Shaping a nanobody against the YoeB toxin

The target is a putative YoeB mRNA interferase from Ignavibacteria, or possibly one domain of it.

Target sequence: MWSNESLRQIKNIKKNQPDEQKYLQKIAALIEDIQKSPFKGLGKPEPLKHKYEGCWSRRINIQDRLIYKVEKKEIQIISILGHYN

Starting nanobody: QVQLQESGGGLVQAGDSLRLSCAASGRTSSLFLMGWFRQAPGKEREFVAGIYVVLGITHYADFVKGRFTISRDNVKNTVYLQMNSLKPEDTAVYYCAADSRIRRNLRNERYLYWGQGTQVTVSS

Predicted starting complex, target first:
Amino acid sequence: MWSNESLRQIKNIKKNQPDEQKYLQKIAALIEDIQKSPFKGLGKPEPLKHKYEGCWSRRINIQDRLIYKVEKKEIQIISILGHYN
Amino acid sequence: QVQLQESGGGLVQAGDSLRLSCAASGRTSSLFLMGWFRQAPGKEREFVAGIYVVLGITHYADFVKGRFTISRDNVKNTVYLQMNSLKPEDTAVYYCAADSRIRRNLRNERYLYWGQGTQVTVSS
Repeated sequence: MWSNESLRQIKNIKKNQPDEQKYLQKIAALIEDIQKSPFKGLGKPEPLKHKYEGCWSRRINIQDRLIYKVEKKEIQIISILGHYN
Repeated sequence: QVQLQESGGGLVQAGDSLRLSCAASGRTSSLFLMGWFRQAPGKEREFVAGIYVVLGITHYADFVKGRFTISRDNVKNTVYLQMNSLKPEDTAVYYCAADSRIRRNLRNERYLYWGQGTQVTVSS
């Protein structure tokens, strides 16, 4: 499930990311891995604090992070953090 | 639960174009993948095209060779298959499929949700 913020950020990637195809494919790979193992695996999963208490992150690249929350029966994509945000 | 309804099938002549639609209803915000498969009489169902819903990444079967295009309208939760330069070999029942799981292999028939199919018949 995608938050409204994450939907807006995906739309903006096409304008701001020089290799958007690879970037979007990395996000897809991370989401697939999150579904298999929500707290371990690709992109150095880390629990977040403060504003994102209860959320986790995975690295899309050296600058950007995929922020997600694990609910009982679903994964919520909360935000993408990095230089473009 | 997600429900899928195909439309736009019919009888056309070789060289014609046809646009199939697949309207998704129910818990559509949970969908990550949508795709099209087809099955001709006496043959196994085969992958045609697929799309990562929000991400917009598309994949096509080799036989498509640029003749078909998958696209989506997220506002209407509808996926389209634009079929150009149709051949008699494209005659089949076309099925819409969708999944709430993201997977790297869109060609796999293990989608959670399937439509009823729409007949496409291409005459010479």

The site combines a hydrophobic patch (target W2, L7, I10, L24, I27, A28, I31 and I77) with a polar helical edge carrying E32 and Q35. Numbering is sequential along each chain. All structures and binding effects here are computed, and none is measured. Each design is compared with its parent, the best so far, and only an improvement replaces the parent.

Q: Binder I102 in CDR3 packs against target A28, I31, E32 and Q35, with a backbone hydrogen bond to Q35. What does I102S do?

A: It is predicted to bind more weakly. No reliable pose emerges, probably because serine is too small and polar to cover this stretch of helix.

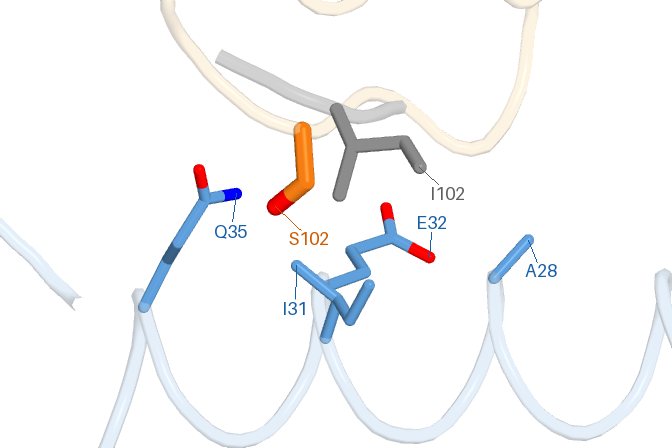
I102S beside target A28, I31, E32 and Q35, with the old side chain gray, the new one orange and the target blue. In every panel, a dashed line is a polar contact in that particular model; the text follows the consensus of the predictions, so the two can differ.

Q: In CDR2, Y52 rests on target A28, and V54 on W2, L7 and I10. How does Y52G+V54T fare?

A: By the model, it is less likely to bind, and its placement is uncertain. Removing a ring and putting a hydroxyl into a greasy patch could each contribute.

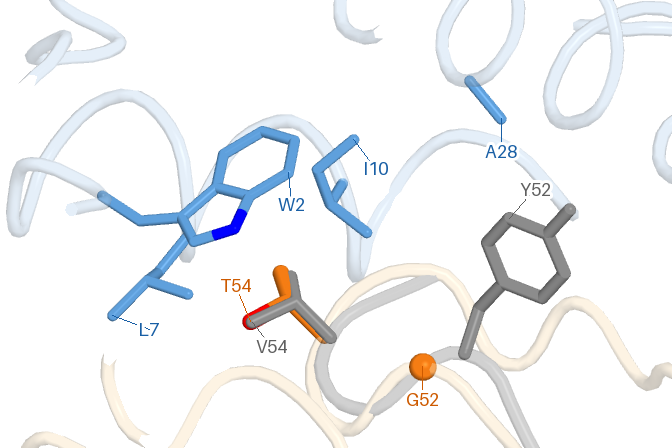
Y52G+V54T with target W2, L7, I10 and A28.

Q: R101 in CDR3 only grazes target Q35. What about R101Y?

A: Predicted binding tightens, and this becomes the parent. Y101 packs against Q35, perhaps because a flat ring offers a steadier surface than flexible arginine. Binder V54 also gains a backbone hydrogen bond to target K14.

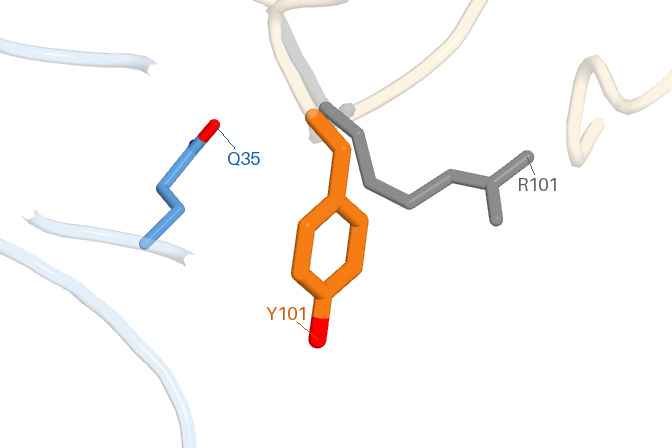
R101Y next to target Q35.

Q: V54 now touches target W2, L7 and I10 and bonds to K14. What happens with V54P?

A: The model expects weaker binding. Proline keeps W2 and L7 but loses I10 and the K14 bond, which seems to outweigh a new backbone-to-backbone hydrogen bond between binder S29 and target W2.

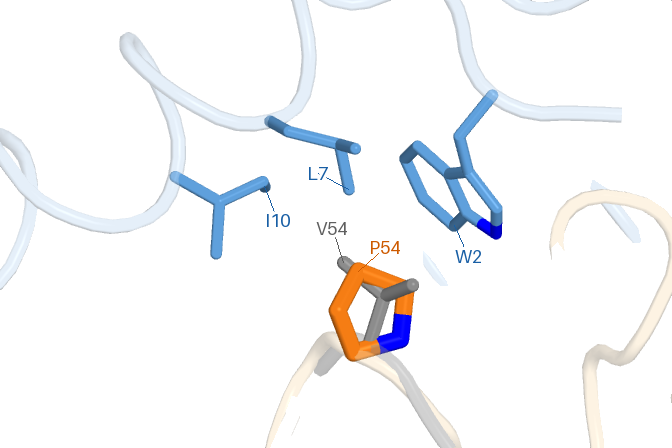
V54P among target W2, L7 and I10.

Q: Y52 lies against target A28, while S100 in CDR3 makes a backbone hydrogen bond to Q35. How does Y52H+S100K do?

A: It is more likely to bind, by the model, and both swaps are kept. H52 only brushes A28, K100 retains the Q35 bond, and binder L55 now reaches target I10. The smaller ring may let CDR2 settle differently, but neither swap is tested alone.

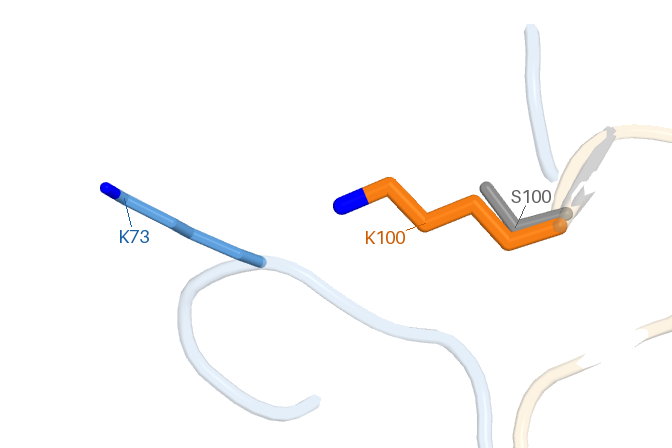
S100K with target K73.

Q: On this parent, V54 has the same partners: target W2, L7, I10 and K14. What does V54P do here?

A: Binding is again predicted to weaken. Proline holds W2 and L7 but gives up I10 and the K14 bond, the likely cost.

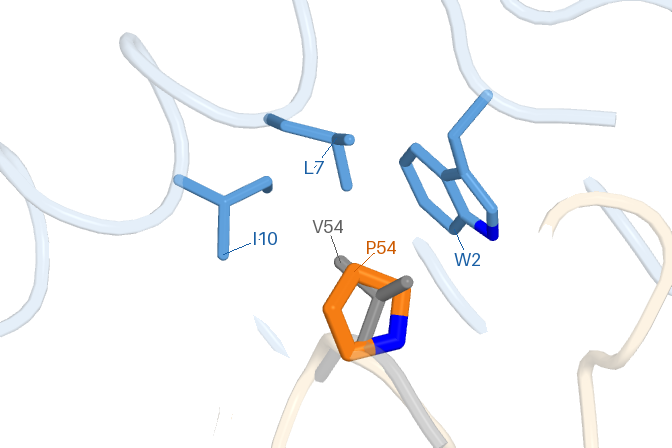
V54P facing target W2, L7 and I10.

Q: Y101 packs on target Q35. R104 in CDR3 packs on E32 and forms a salt bridge and a backbone hydrogen bond with it, though it sits near the like charge of K36. What about Y101N+R104Q?

A: The design is far less likely to bind, by the model, and has no dependable pose. Losing the ring and the salt bridge together probably outweighs any relief from repulsion.

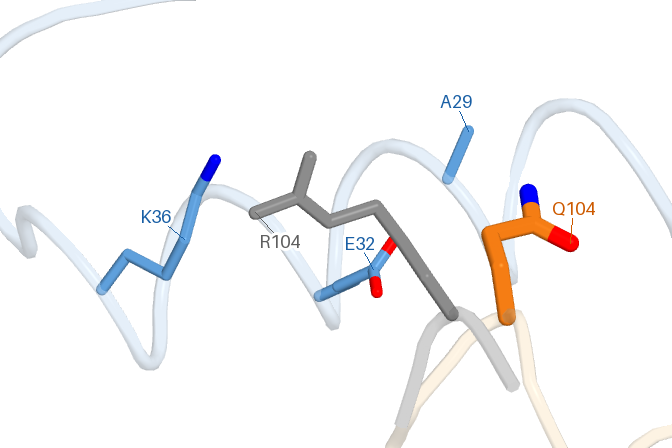
R104Q near target A29, E32 and K36.

Q: F32 in CDR1 contacts target W2, I31 and I77, while I102 contacts I31 and E32 and bonds to Q35. How does F32L+I102S fare?

A: Predicted binding is much weaker, with no convincing pose. I102S has already done harm alone, so this says little about leucine at position 32.

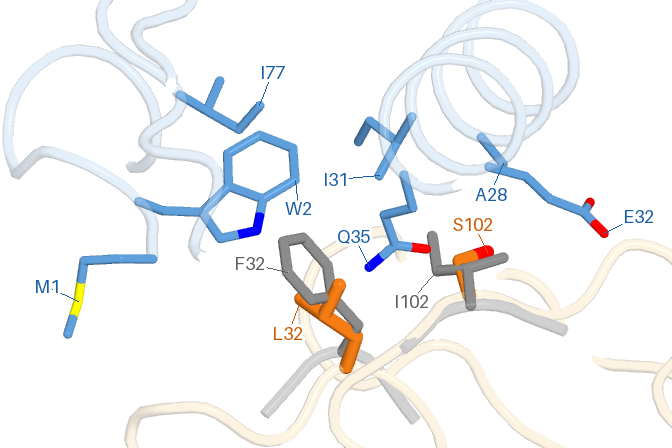
F32L+I102S with target W2, I31, E32, Q35 and I77.

Q: What does I102S do by itself on this parent, where isoleucine still meets target I31, E32 and Q35?

A: It is predicted to bind far more weakly. The model cannot place it with confidence, which again suggests that this spot needs hydrophobic bulk.

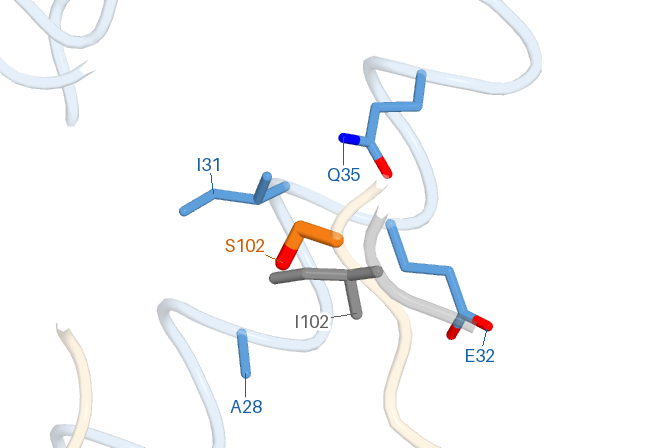
I102S against target A28, I31, E32 and Q35.

Q: I57 in CDR2 packs against target L24 and Q25. What happens with I57Q?

A: The modelled chance of binding falls sharply, and no reliable pose remains. A polar amide is probably a poor substitute for isoleucine against L24.

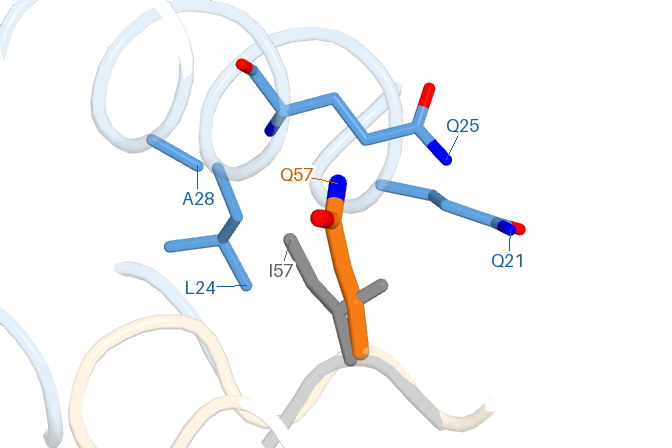
I57Q beside target Q21, L24, Q25 and A28.

Q: G56 in CDR2 skims target K14, and R103 in CDR3 skims E32. What about G56A+R103K?

A: This pair is predicted to bind more tightly and is carried forward. Both contacts stay marginal, so they don't explain the gain. Alanine may stiffen the loop, while lysine preserves the positive charge near E32.

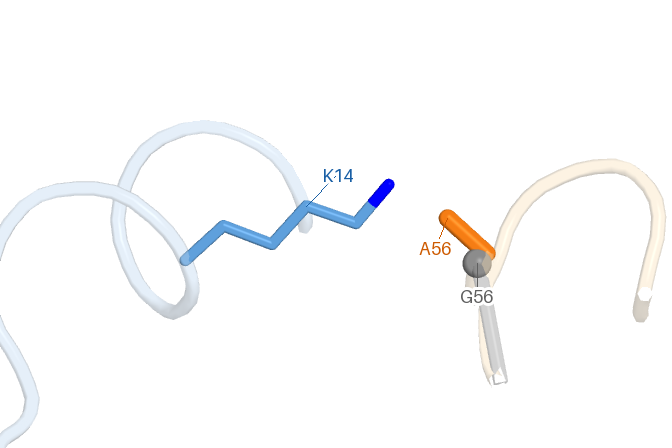
G56A next to target K14.

Q: S29 in CDR1 makes glancing contact with target M1, and Y101 lies on Q35. How does S29V+Y101S do?

A: By the model, binding is much less likely, and the pose is unresolved. Losing the tyrosine's packing is a plausible cause, although the valine could also be responsible.

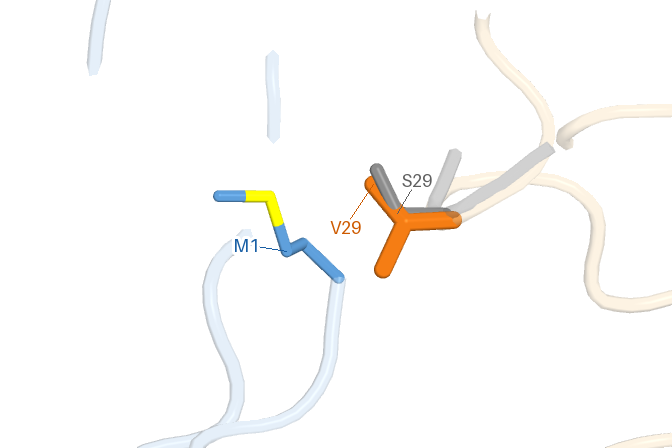
S29V near target M1.

Q: A56 lightly touches target K14, and Y101 packs on Q35. What does A56Q+Y101N do?

A: Much weaker binding is predicted, without a trustworthy pose. Every design that replaces Y101 with a small polar residue fares badly, which points to the ring, but each also carries another swap.

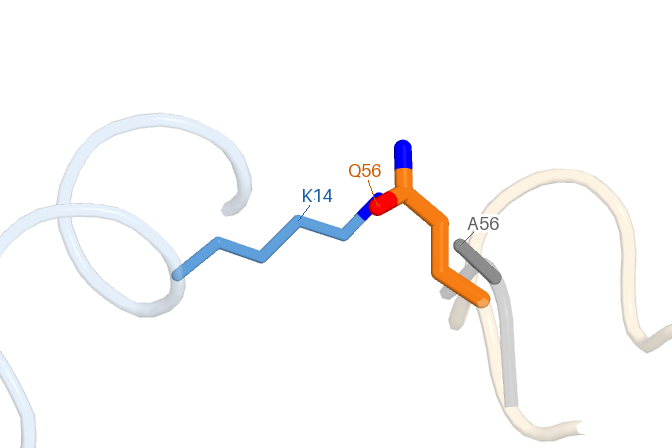
A56Q beside target K14.

Q: L55 in CDR2 sits among target W2, I10, I27 and A28. I102 covers A28, I31 and E32 and bonds to Q35. What about L55F+I102L?

A: The model expects far weaker binding and settles on no clear pose. Both swaps stay hydrophobic, so shape seems to matter: the ring may crowd its pocket, or leucine's different branching may fit the helix poorly.

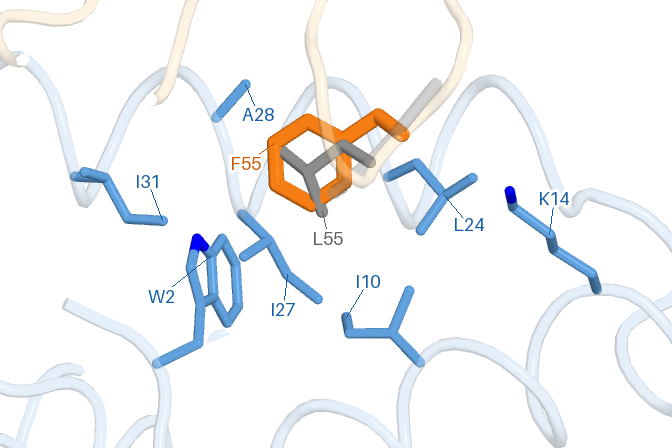
L55F among target W2, I10, L24, I27, A28 and I31.

Q: L55 occupies that pocket by target W2, I10, I27 and A28, while K103 just reaches E32. How does L55A+K103E fare?

A: It is far less likely to bind, by the model, and its position is uncertain. Alanine would leave a cavity and glutamate could repel E32, so either may be the cause.

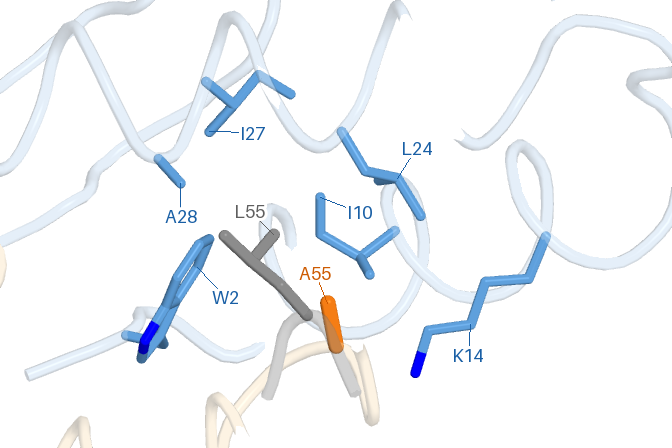
L55A with target W2, I10, L24, I27 and A28.

Q: N108 in CDR3 has no lasting contact with the target. What happens with N108P?

A: Binding is predicted to tighten, giving a new parent. P108 makes no steady contact either, but binder K103 now packs on target E32. Binder R104 loses its backbone bond to E32 and its unfavorable closeness to K36. Proline probably acts indirectly by reshaping the loop.

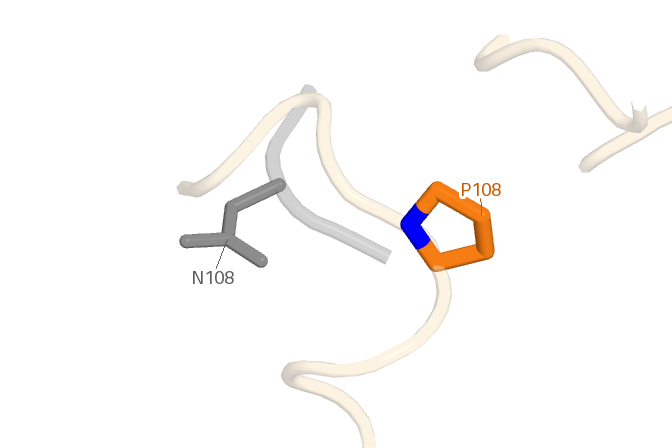
N108P, with no target residue close enough to be drawn.

Q: V54 still packs on target W2, L7 and I10 and bonds to K14. What does V54P do on this parent?

A: It is predicted to bind more tightly and is kept. The K14 bond goes, but this time proline holds I10 as well as W2 and L7. The backbones of binder S29, L31 and V53 also gain hydrogen bonds to target W2. The intervening G56A, R103K and N108P may have shifted the loops enough for proline to fit.

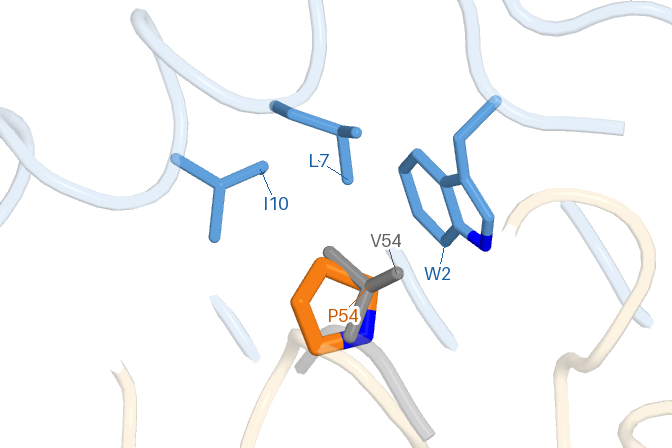
V54P alongside target W2, L7 and I10.

That design is the best overall, carrying Y52H+V54P+G56A+S100K+R101Y+R103K+N108P. It has a confidently modelled interface and is predicted to bind far more tightly than the start.

Final nanobody: QVQLQESGGGLVQAGDSLRLSCAASGRTSSLFLMGWFRQAPGKEREFVAGIHVPLAITHYADFVKGRFTISRDNVKNTVYLQMNSLKPEDTAVYYCAADKYIKRNLRPERYLYWGQGTQVTVSS

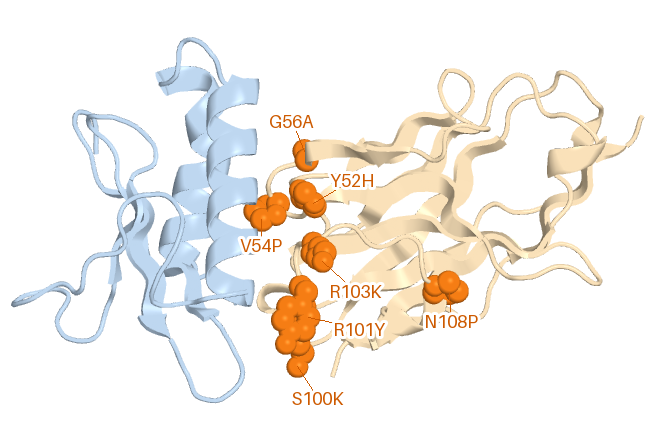
The final complex, with the target pale blue, the binder pale orange and the side chains that differ from the start as orange spheres.

For this target, the predictions favor close hydrophobic packing around W2 and the neighboring helices. Binder F32 covers target M1, W2, I31 and I77, L55 fills the pocket by I10, I27 and A28, and I57 lies on L24 and Q25. Position 54 suits a compact nonpolar side chain, with proline favored only where it keeps I10 and nearby backbone bonds to W2.

At the polar edge, the predictions favor isoleucine at binder 102, tyrosine at 101 against target Q35, and a positive residue at 103 beside E32. Backbone hydrogen bonds from 100 and 102 hold Q35, and proline at 108 helps from outside the interface.

The clearest things to avoid are serine at 102 and glutamine at 57. Resizing L55, shrinking Y101 and putting an acid at 103 also look risky, though that evidence comes only from paired swaps.